# Substitutions in a minibinder against flavin reductase

The target is flavin reductase from Paracoccaceae.

Target sequence: MHSQDFPTLDPMLFRSLIGRFATGVAVILAKDDDRPCGMTVNSLTSVSLDPTLLLFCARNESRSADTVLRVGRFSVNILKRDQTEISNAFSGRGDVASVPLLRDRGFLRLADASAVFLCDLHEVFPGGDHRIILGRPVHMEAPEGQVDPLLFIGGQYAQLPKPPTDRLTC

Starting binder sequence: SNYFNMPFPYELEFLLDEIERELNRIMKLDDEKERERLAQELLEEFIEKLREYFGGDEKDELFQGALELMKHWVENADKYDFDGIF

Backbone model:
């Protein structure tokens, strides 16, 4: 069946305009037996508080997403401002072998992150050329203290301004 | 070389997204020799698309950065899953 009546929009313009919506950056990690896999996403979204649900989107072609769907478990690792190399590694622009990973409660995760969610797969929906993947966290944690996030806007990494290191009193 | 951190224009990012998707499709095939052959053919096809985008100017830093990135992906396809940031 061929449909010529559907309107089309310029995907290049769409990507450019949606990129004005600043996001964090996360790495999704899973393992099949002892083989790790992962992907960098900026589509992480909170969905529900009861039950607690989050989602991310992955290309239909993604092999890491295939692993998530097959094994039914994954971690969400929200990146810190100084973790651009980890973001690059899991988006095919770096070396994943050097990234410190941990096993935690039967999940693969980053050793260090701004926040970590260990998730059971909840549900999957089609979303055009992507899959919408819902996870139900069964564990969550963050390091003590303040942690600045890695941001993504306009197709580029960004960071919040650093707080002053010199403080007059406190 | 700094090709891992090179900012590409959106038009070039779309070309890079296309080879990533096709490479992921190829890497799902069962036959290892078939995957290697098809991945190499894919690389050669996209080098030509890259040349067309740059009008044959292979000295451009963005051309060389994209070329090295595509080579990296094909050489390491067994080690990486390639799913770019949206």
């Amino acid at each position: 069946m061929h449909s010529q009546d559907f309107p089309t929009l310029d995907p290049m313009l769409f990507r450019s305009l949606i990129g004005r919506f600043a996001t964090g950056v996360a790495v999704i990690l899973a393992k099949d037996d002892d083989r790790p896999c992962g992907m960098t996403v900026n589509s992480l979204t909170s969905v529900s508080l009861d039950p607690t649900l989050l989602l991310f989107c992955a290309r239909n072609e993604s092999r890491s997403a295939d692993t998530v769907l097959r094994v039914g478990r994954f971690s969400v690792n929200i990146l810190k401002r100084d973790q651009t190399e980890i973001s690059n590694a899991f988006s095919g622009r770096g070396d994943v072998a050097s990234v410190p990973l941990l096993r935690d409660r039967g999940f693969l995760r980053l050793a260090d992150a701004s926040a970590v969610f260990l998730c059971d797969l909840h549900e999957v929906f089609p979303g055009g050329d992507h899959r919408i993947i819902l996870g139900r966290p069964v564990h969550m944690e963050a390091p003590e203290g303040q942690v600045d996030p890695l941001l993504f806007i306009g197709g580029q990494y960004a960071q919040l301004p650093k707080p002053p290191t010199d403080r007059l009193t406190c | 070389s700094n090709y891992f951190n090179m900012p590409f224009p959106y038009e070039l990012e779309f070309l890079l997204d296309e080879i990533e998707r096709e490479l992921n499709r190829i890497m799902k095939l069962d036959d290892e020799k078939e995957r290697e052959r098809l991945a190499q053919e894919l690389l050669e096809e996209f080098i030509e698309k890259l040349r067309e985008y740059f009008g044959g100017d292979e000295k451009d830093e963005l051309f060389q950065g994209a070329l090295e990135l595509m080579k990296h992906w094909v050489e390491n396809a067994d080690k990486y899953d390639f799913d770019g940031i949206f």

Every structure and outcome here is a computed prediction, and none rests on binding measurements.

## Phenylalanine 4 to threonine, phenylalanine 8 to aspartate, arginine 25 to aspartate

What happens when the binder's opening loop and first helix change this way? Predicted affinity falls sharply, so the starting sequence remains the working design. Thr4 loses the phenylalanine's packing against target Arg93 and Gly94, while position 8 is peripheral either way. Asp25 replaces a salt bridge to target Glu61 with a pairing of negative charges, a plausible contributor to the loss.

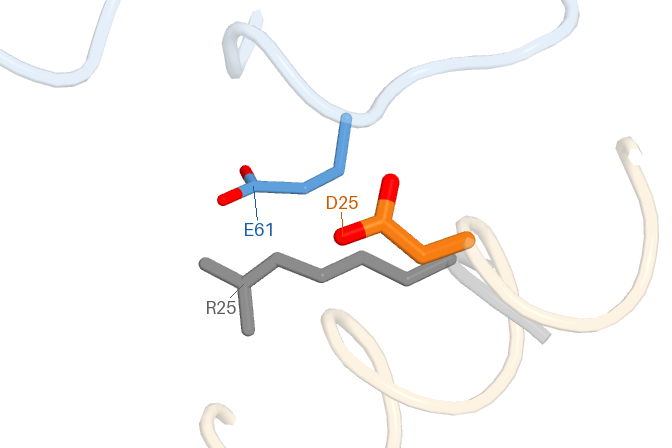
Arginine 25 to aspartate beside target Glu61, with the old side chain gray, the new one orange and target residues blue. These views use one predicted model apiece and draw its polar contacts as dashes; a bond that most other predictions lack is treated as absent in the text.

## Phenylalanine 86 to tryptophan

Does a larger ring on the binder's final residue matter? Predicted affinity is essentially unchanged, and phenylalanine stays. It packs against target Phe14 and His130, with a backbone hydrogen bond to Asn42. Tryptophan instead rests on target Val25, Thr40 and Phe152, apparently an even trade.

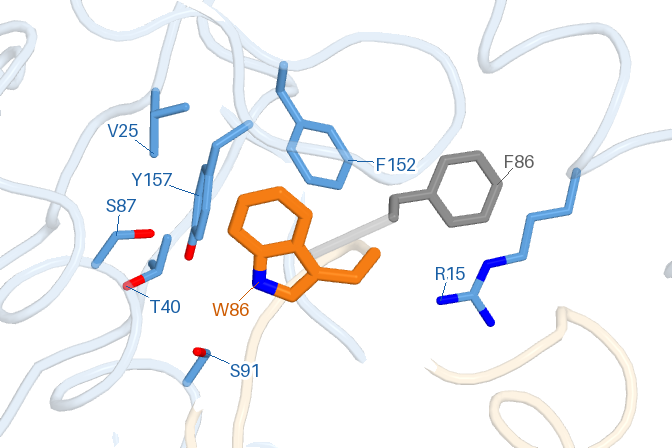
Phenylalanine 86 to tryptophan, with target residues including Val25, Thr40 and Phe152.

## Tyrosine 10 to lysine, leucine 16 to lysine, lysine 28 to glutamine

How do these first-helix substitutions fare? They are computed to be strongly unfavorable and are dropped. In the working design, Tyr10 lies against target Arg15 and Ser16, and Leu16 grazes target Arg93. Lys28 forms a salt bridge with target Asp66 and hydrogen bonds to the backbone of Asn60 and Glu61. The variant cannot be placed reliably, but extra lysines may sit poorly near target arginines.

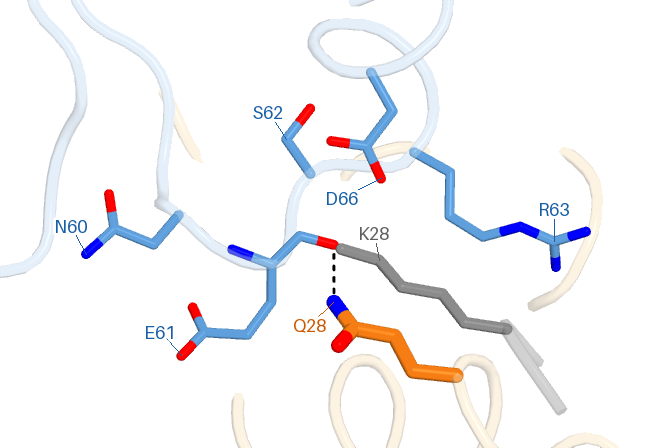
Lysine 28 to glutamine, with target Asn60 through Arg63 and Asp66.

## Lysine 28 to tyrosine, tyrosine 80 to glutamine, aspartate 83 to tyrosine

What if the first helix and the tail change together? Predicted affinity decreases steeply, and the variant is set aside. The original Tyr80 packs on target Asp95 and Val96, while Lys28 and Asp83 pair with target Asp66 and Arg59, respectively. No dependable pose emerges, so blaming the lost charge pairs is only an inference.

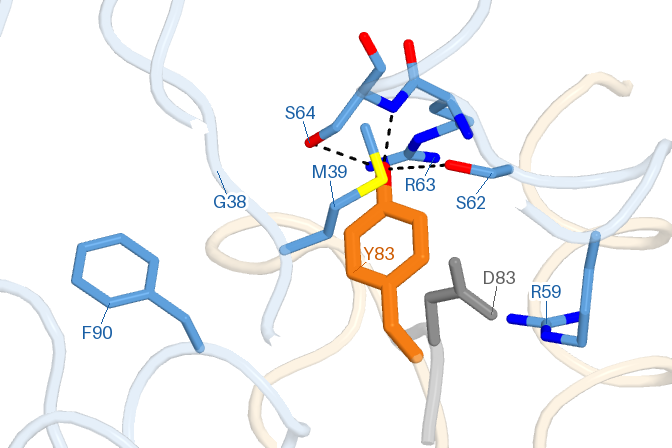
Aspartate 83 to tyrosine, with target residues including Met39, Arg59 and Ser62.

## Tyrosine 3 to phenylalanine, glutamate 20 to aspartate, histidine 72 to phenylalanine

What comes of these changes in the opening loop and the first and third helices? Predicted affinity rises, and this variant becomes the working design. Asp20 keeps the glutamate's salt bridge to target Arg59. Position 3 still has no stable target contact, and position 72 still only skims target Gly92 and Gly94. Binder Trp73 even loses its packing on target Gly92, so the contacts leave the gain unexplained.

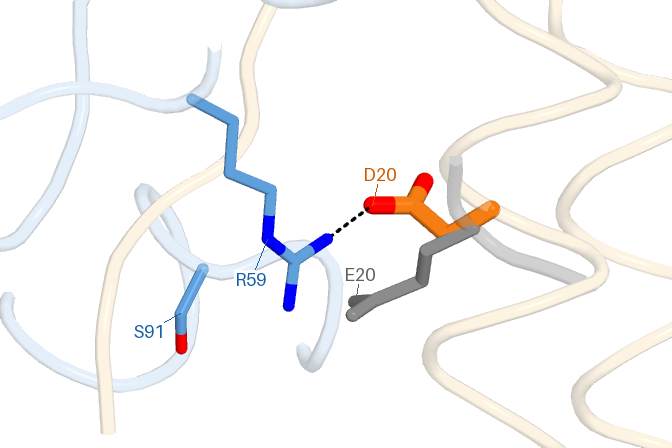
Glutamate 20 to aspartate, with target Arg59 and Ser91.

## Aspartate 17 to glutamate, arginine 21 to glutamine, methionine 27 to glutamate

How does the first helix respond to these substitutions? The combination is computed to be unfavorable and is not kept. Asp17 forms salt bridges with target Arg15 and Arg59, whereas the longer glutamate retains only Arg15. Gln21 removes a like-charge encounter with target Arg59 but loses packing on Glu61. Position 27 stays against target Arg63. The lost contacts may outweigh the relief from repulsion.

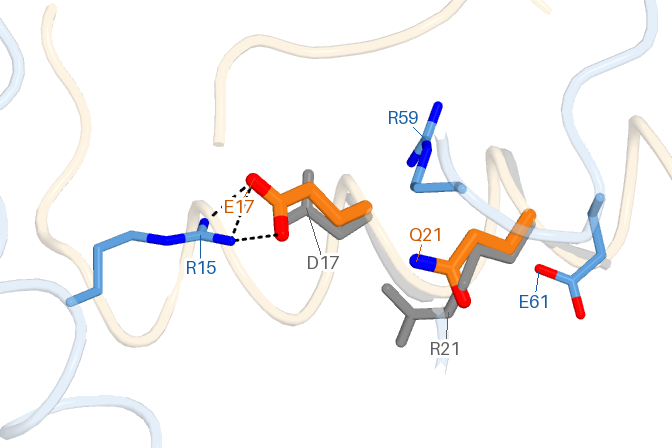
Arginine 21 to glutamine and aspartate 17 to glutamate, with target Arg15, Arg59 and Glu61.

## Phenylalanine 82 to leucine, isoleucine 85 to lysine, phenylalanine 86 to lysine

What follows from this reworking of the tail? Predicted affinity decreases, so the working design stands. Phe82 packs on target Ser91 and Gly92, while leucine merely brushes Gly92. Ile85 and Phe86 touch the target only lightly in the current model, and the lysines make no lasting contact. Charged side chains probably suit the partly nonpolar surface around target Phe152 poorly.

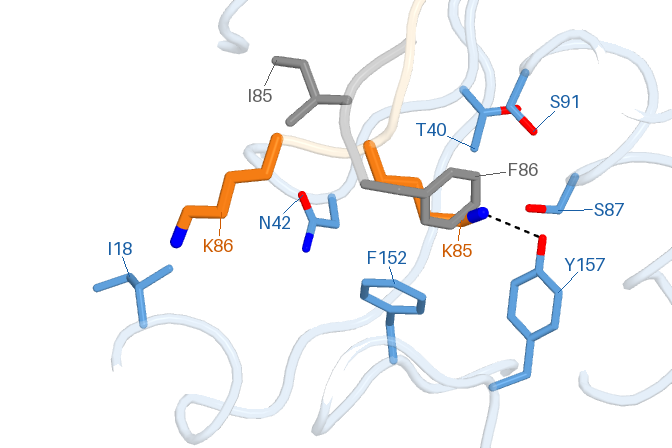
Isoleucine 85 to lysine and phenylalanine 86 to lysine, with target residues including Thr40, Asn42 and Phe152.

## Phenylalanine 4 to glutamine, arginine 21 to histidine, glycine 84 to threonine

What do these changes to the opening loop, first helix and tail achieve? Predicted affinity falls, and none is retained. Gln4 trades ring packing for a hydrogen bond to the backbone of target Arg93. His21 hydrogen bonds to target Glu61 but leaves Arg59, and binder Arg25 loses its salt bridge to that glutamate. Position 84 remains marginal. The new hydrogen bonds seem not to repay the losses.

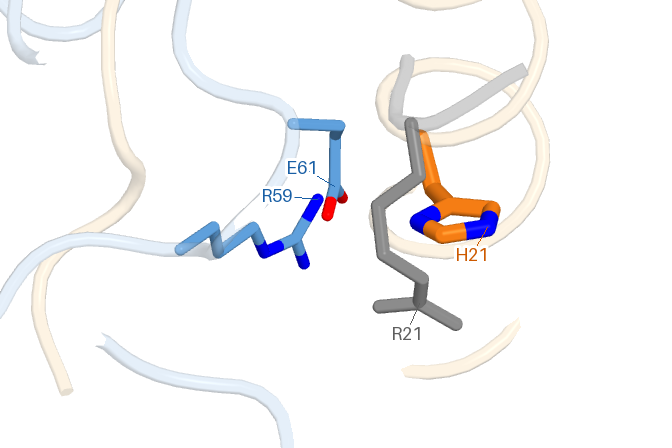
Arginine 21 to histidine, with target Arg59 and Glu61.

## Phenylalanine 14 to leucine, arginine 21 to tryptophan, isoleucine 85 to valine

What happens when these helix and tail side chains are swapped? A large decrease in predicted affinity rules the variant out. Binder Phe14 covers target Pro11, Met12 and Arg15, but leucine reaches only Met12. Trp21 packs on target Arg59 without reaching Glu61, and binder Arg25 again loses its salt bridge. Val85 settles against target Thr40, so the thinner contacts along the helix look the likelier cause.

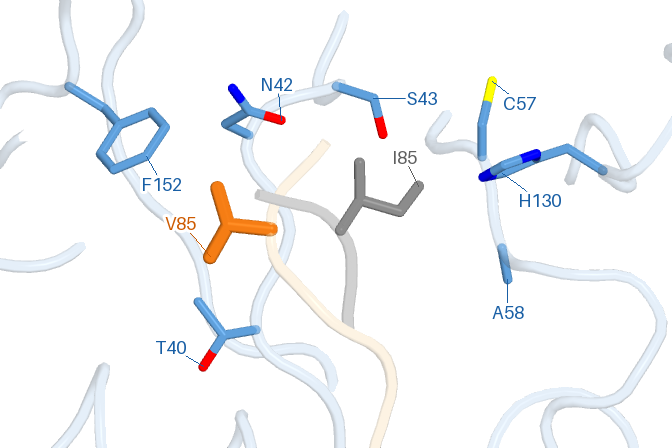
Isoleucine 85 to valine, with target residues including Thr40, Asn42 and Phe152.

## Lysine 28 to tyrosine, aspartate 81 to methionine, phenylalanine 86 to histidine

Where does this mix of helix and tail substitutions lead? It is computed to be highly unfavorable and is discarded. The variant has no trustworthy placement on the target. It lacks the charges that pair binder Lys28 with target Asp66 and binder Asp81 with target Arg63. These may matter more than Phe86, whose contacts here are faint.

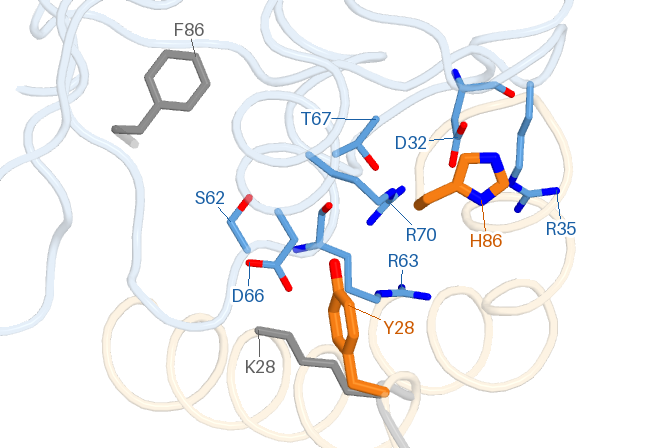
Lysine 28 to tyrosine and phenylalanine 86 to histidine, laid onto the working design's pose, with target residues including Arg35, Arg63 and Asp66.

## Phenylalanine 86 to tryptophan

What does this terminal substitution do in the current working design? Predicted affinity holds about level, and phenylalanine remains. Both rings just graze target Arg15 and Phe152, with tryptophan also brushing Asn42. Such loose contact may explain why ring size matters little.

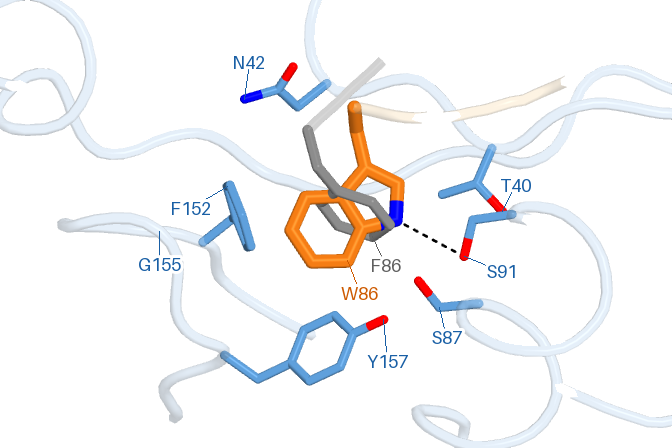
Phenylalanine 86 to tryptophan, with target residues including Thr40, Asn42 and Phe152.

## Aspartate 20 to glutamine

What is the effect of an amide at this first-helix position? Predicted affinity increases, and the variant becomes the working design. The salt bridge to target Arg59 becomes a hydrogen bond, and Gln20 also bonds to the backbone of target Ser91. Binder Trp73 regains its packing on target Gly92. Glutamine is longer than aspartate and, unlike either acid used here, can donate hydrogen bonds, which may let it link both target segments.

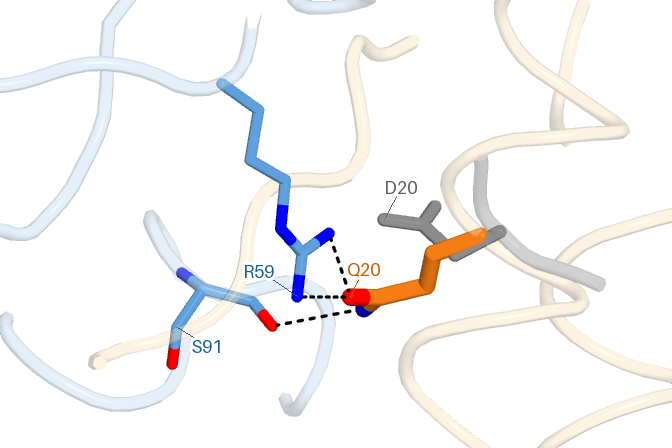
Aspartate 20 to glutamine, with target Arg59 and Ser91.

## Tyrosine 10 to isoleucine, phenylalanine 46 to histidine, phenylalanine 86 to tryptophan

How do these substitutions in the first helix, second helix and tail combine? Together they are computed to be favorable, and all enter the working design. Ile10 gives up the tyrosine's contacts with target Ser16, Gly154 and Gly155, keeps Arg15 and adds nonpolar Met12. Position 46 makes no persistent target contact either way. Residue 86 moves from target Phe14 and His130 to Arg15 and Ile18, and its backbone hydrogen bond switches from Asn42 to Arg59. Tryptophan alone was neutral in earlier designs, and no single substitution can be credited.

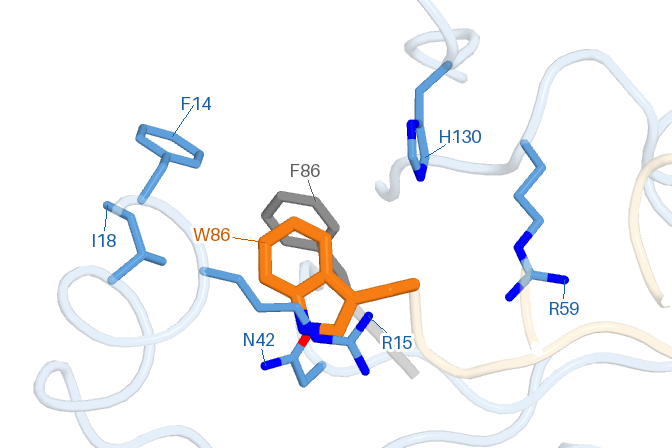
Phenylalanine 86 to tryptophan, with target residues including Arg15, Ile18, Asn42 and Arg59.

## Leucine 16 to valine

What does a shorter side chain do here in the first helix? Predicted affinity falls steeply, and leucine stays. Leu16 only grazes target Arg93, and valine loses that touch, while neighboring binder Asp17 loses its salt bridge to target Arg59. Leucine may support the helix's placement through packing that neither the smaller valine nor the earlier charged lysine supplies.

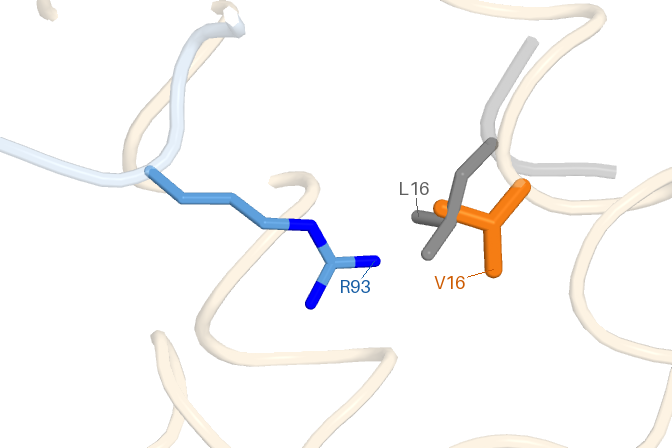
Leucine 16 to valine, with target Arg93.

## Arginine 21 to histidine, aspartate 81 to asparagine, glycine 84 to isoleucine

What results from pairing this helix substitution with these tail substitutions? Predicted affinity decreases greatly, leaving the working design in place. Asp81 has salt bridges to target Arg35 and Arg63 in the current model, which neutral asparagine cannot keep. His21 makes only glancing contact with target Arg59 and Glu61, and binder Gln20 loses its bond to that arginine. Ile84 packs on target Ser91, but binder Ile85 slips off target Asn42 and Phe152. Any of these changes could contribute.

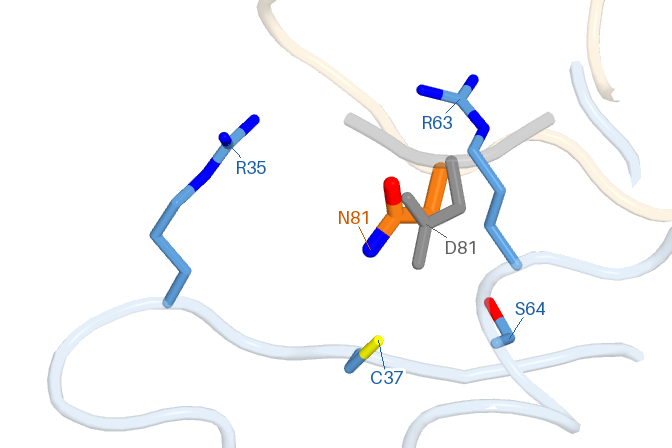
Aspartate 81 to asparagine, with target Arg35, Cys37, Arg63 and Ser64.

## Phenylalanine 4 to leucine, phenylalanine 8 to leucine, lysine 28 to arginine

Do these conservative substitutions in the opening loop and first helix make a difference? Predicted affinity falls, and they are not adopted. Leu4 only brushes target Arg93, where phenylalanine packs on Arg93 and Gly94. Position 8 stays peripheral. Arg28 preserves the salt bridge to target Asp66 while shifting its packing from Arg63 to Glu61. The missing ring at position 4 is a plausible cause.

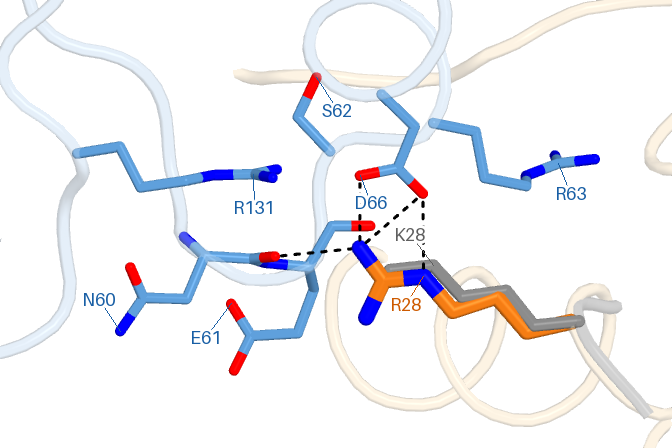
Lysine 28 to arginine, with target residues including Glu61, Arg63, Asp66 and Arg131.

## The overall best design

The best design carries Phe3, Ile10, Gln20, His46, Phe72 and Trp86. Its predicted affinity is far above that of the starting binder, and its interface is modelled with confidence.

Final binder sequence: SNFFNMPFPIELEFLLDEIQRELNRIMKLDDEKERERLAQELLEEHIEKLREYFGGDEKDELFQGALELMKFWVENADKYDFDGIW

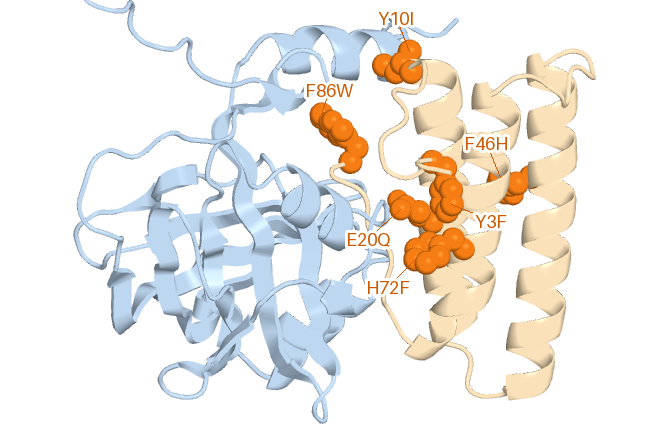
The final complex, with the target pale blue, the binder pale orange and side chains that differ from the start as orange spheres.

## What this target wants from a binder

The predictions favor acidic side chains facing the target's arginines: binder Glu13 at Arg93, Asp17 at Arg15 and Arg59, and Asp81 at Arg35 and Arg63. Position 20 does best with glutamine, which hydrogen bonds to target Arg59. Further along the helix, they favor binder Arg21 and Arg25 beside target Glu61, and Lys28 at target Asp66.

For packing, they favor binder Phe4 against target Arg93 and Gly94, with Ile10 and Phe14 over target Met12 and Arg15. Binder Trp73 rests on target Gly92, and Tyr80 on target Val96. The tail appears to suit a nonpolar Ile85 and either phenylalanine or tryptophan at position 86.

The predictions argue against shortening Leu16, despite its slight target contact. They also disfavor an acid at position 25, lysines at the tail's end, neutralizing Asp81, and replacing Phe4, Phe14, Arg21 or Lys28. These latter cautions are less certain, because they come from variants with several substitutions at once.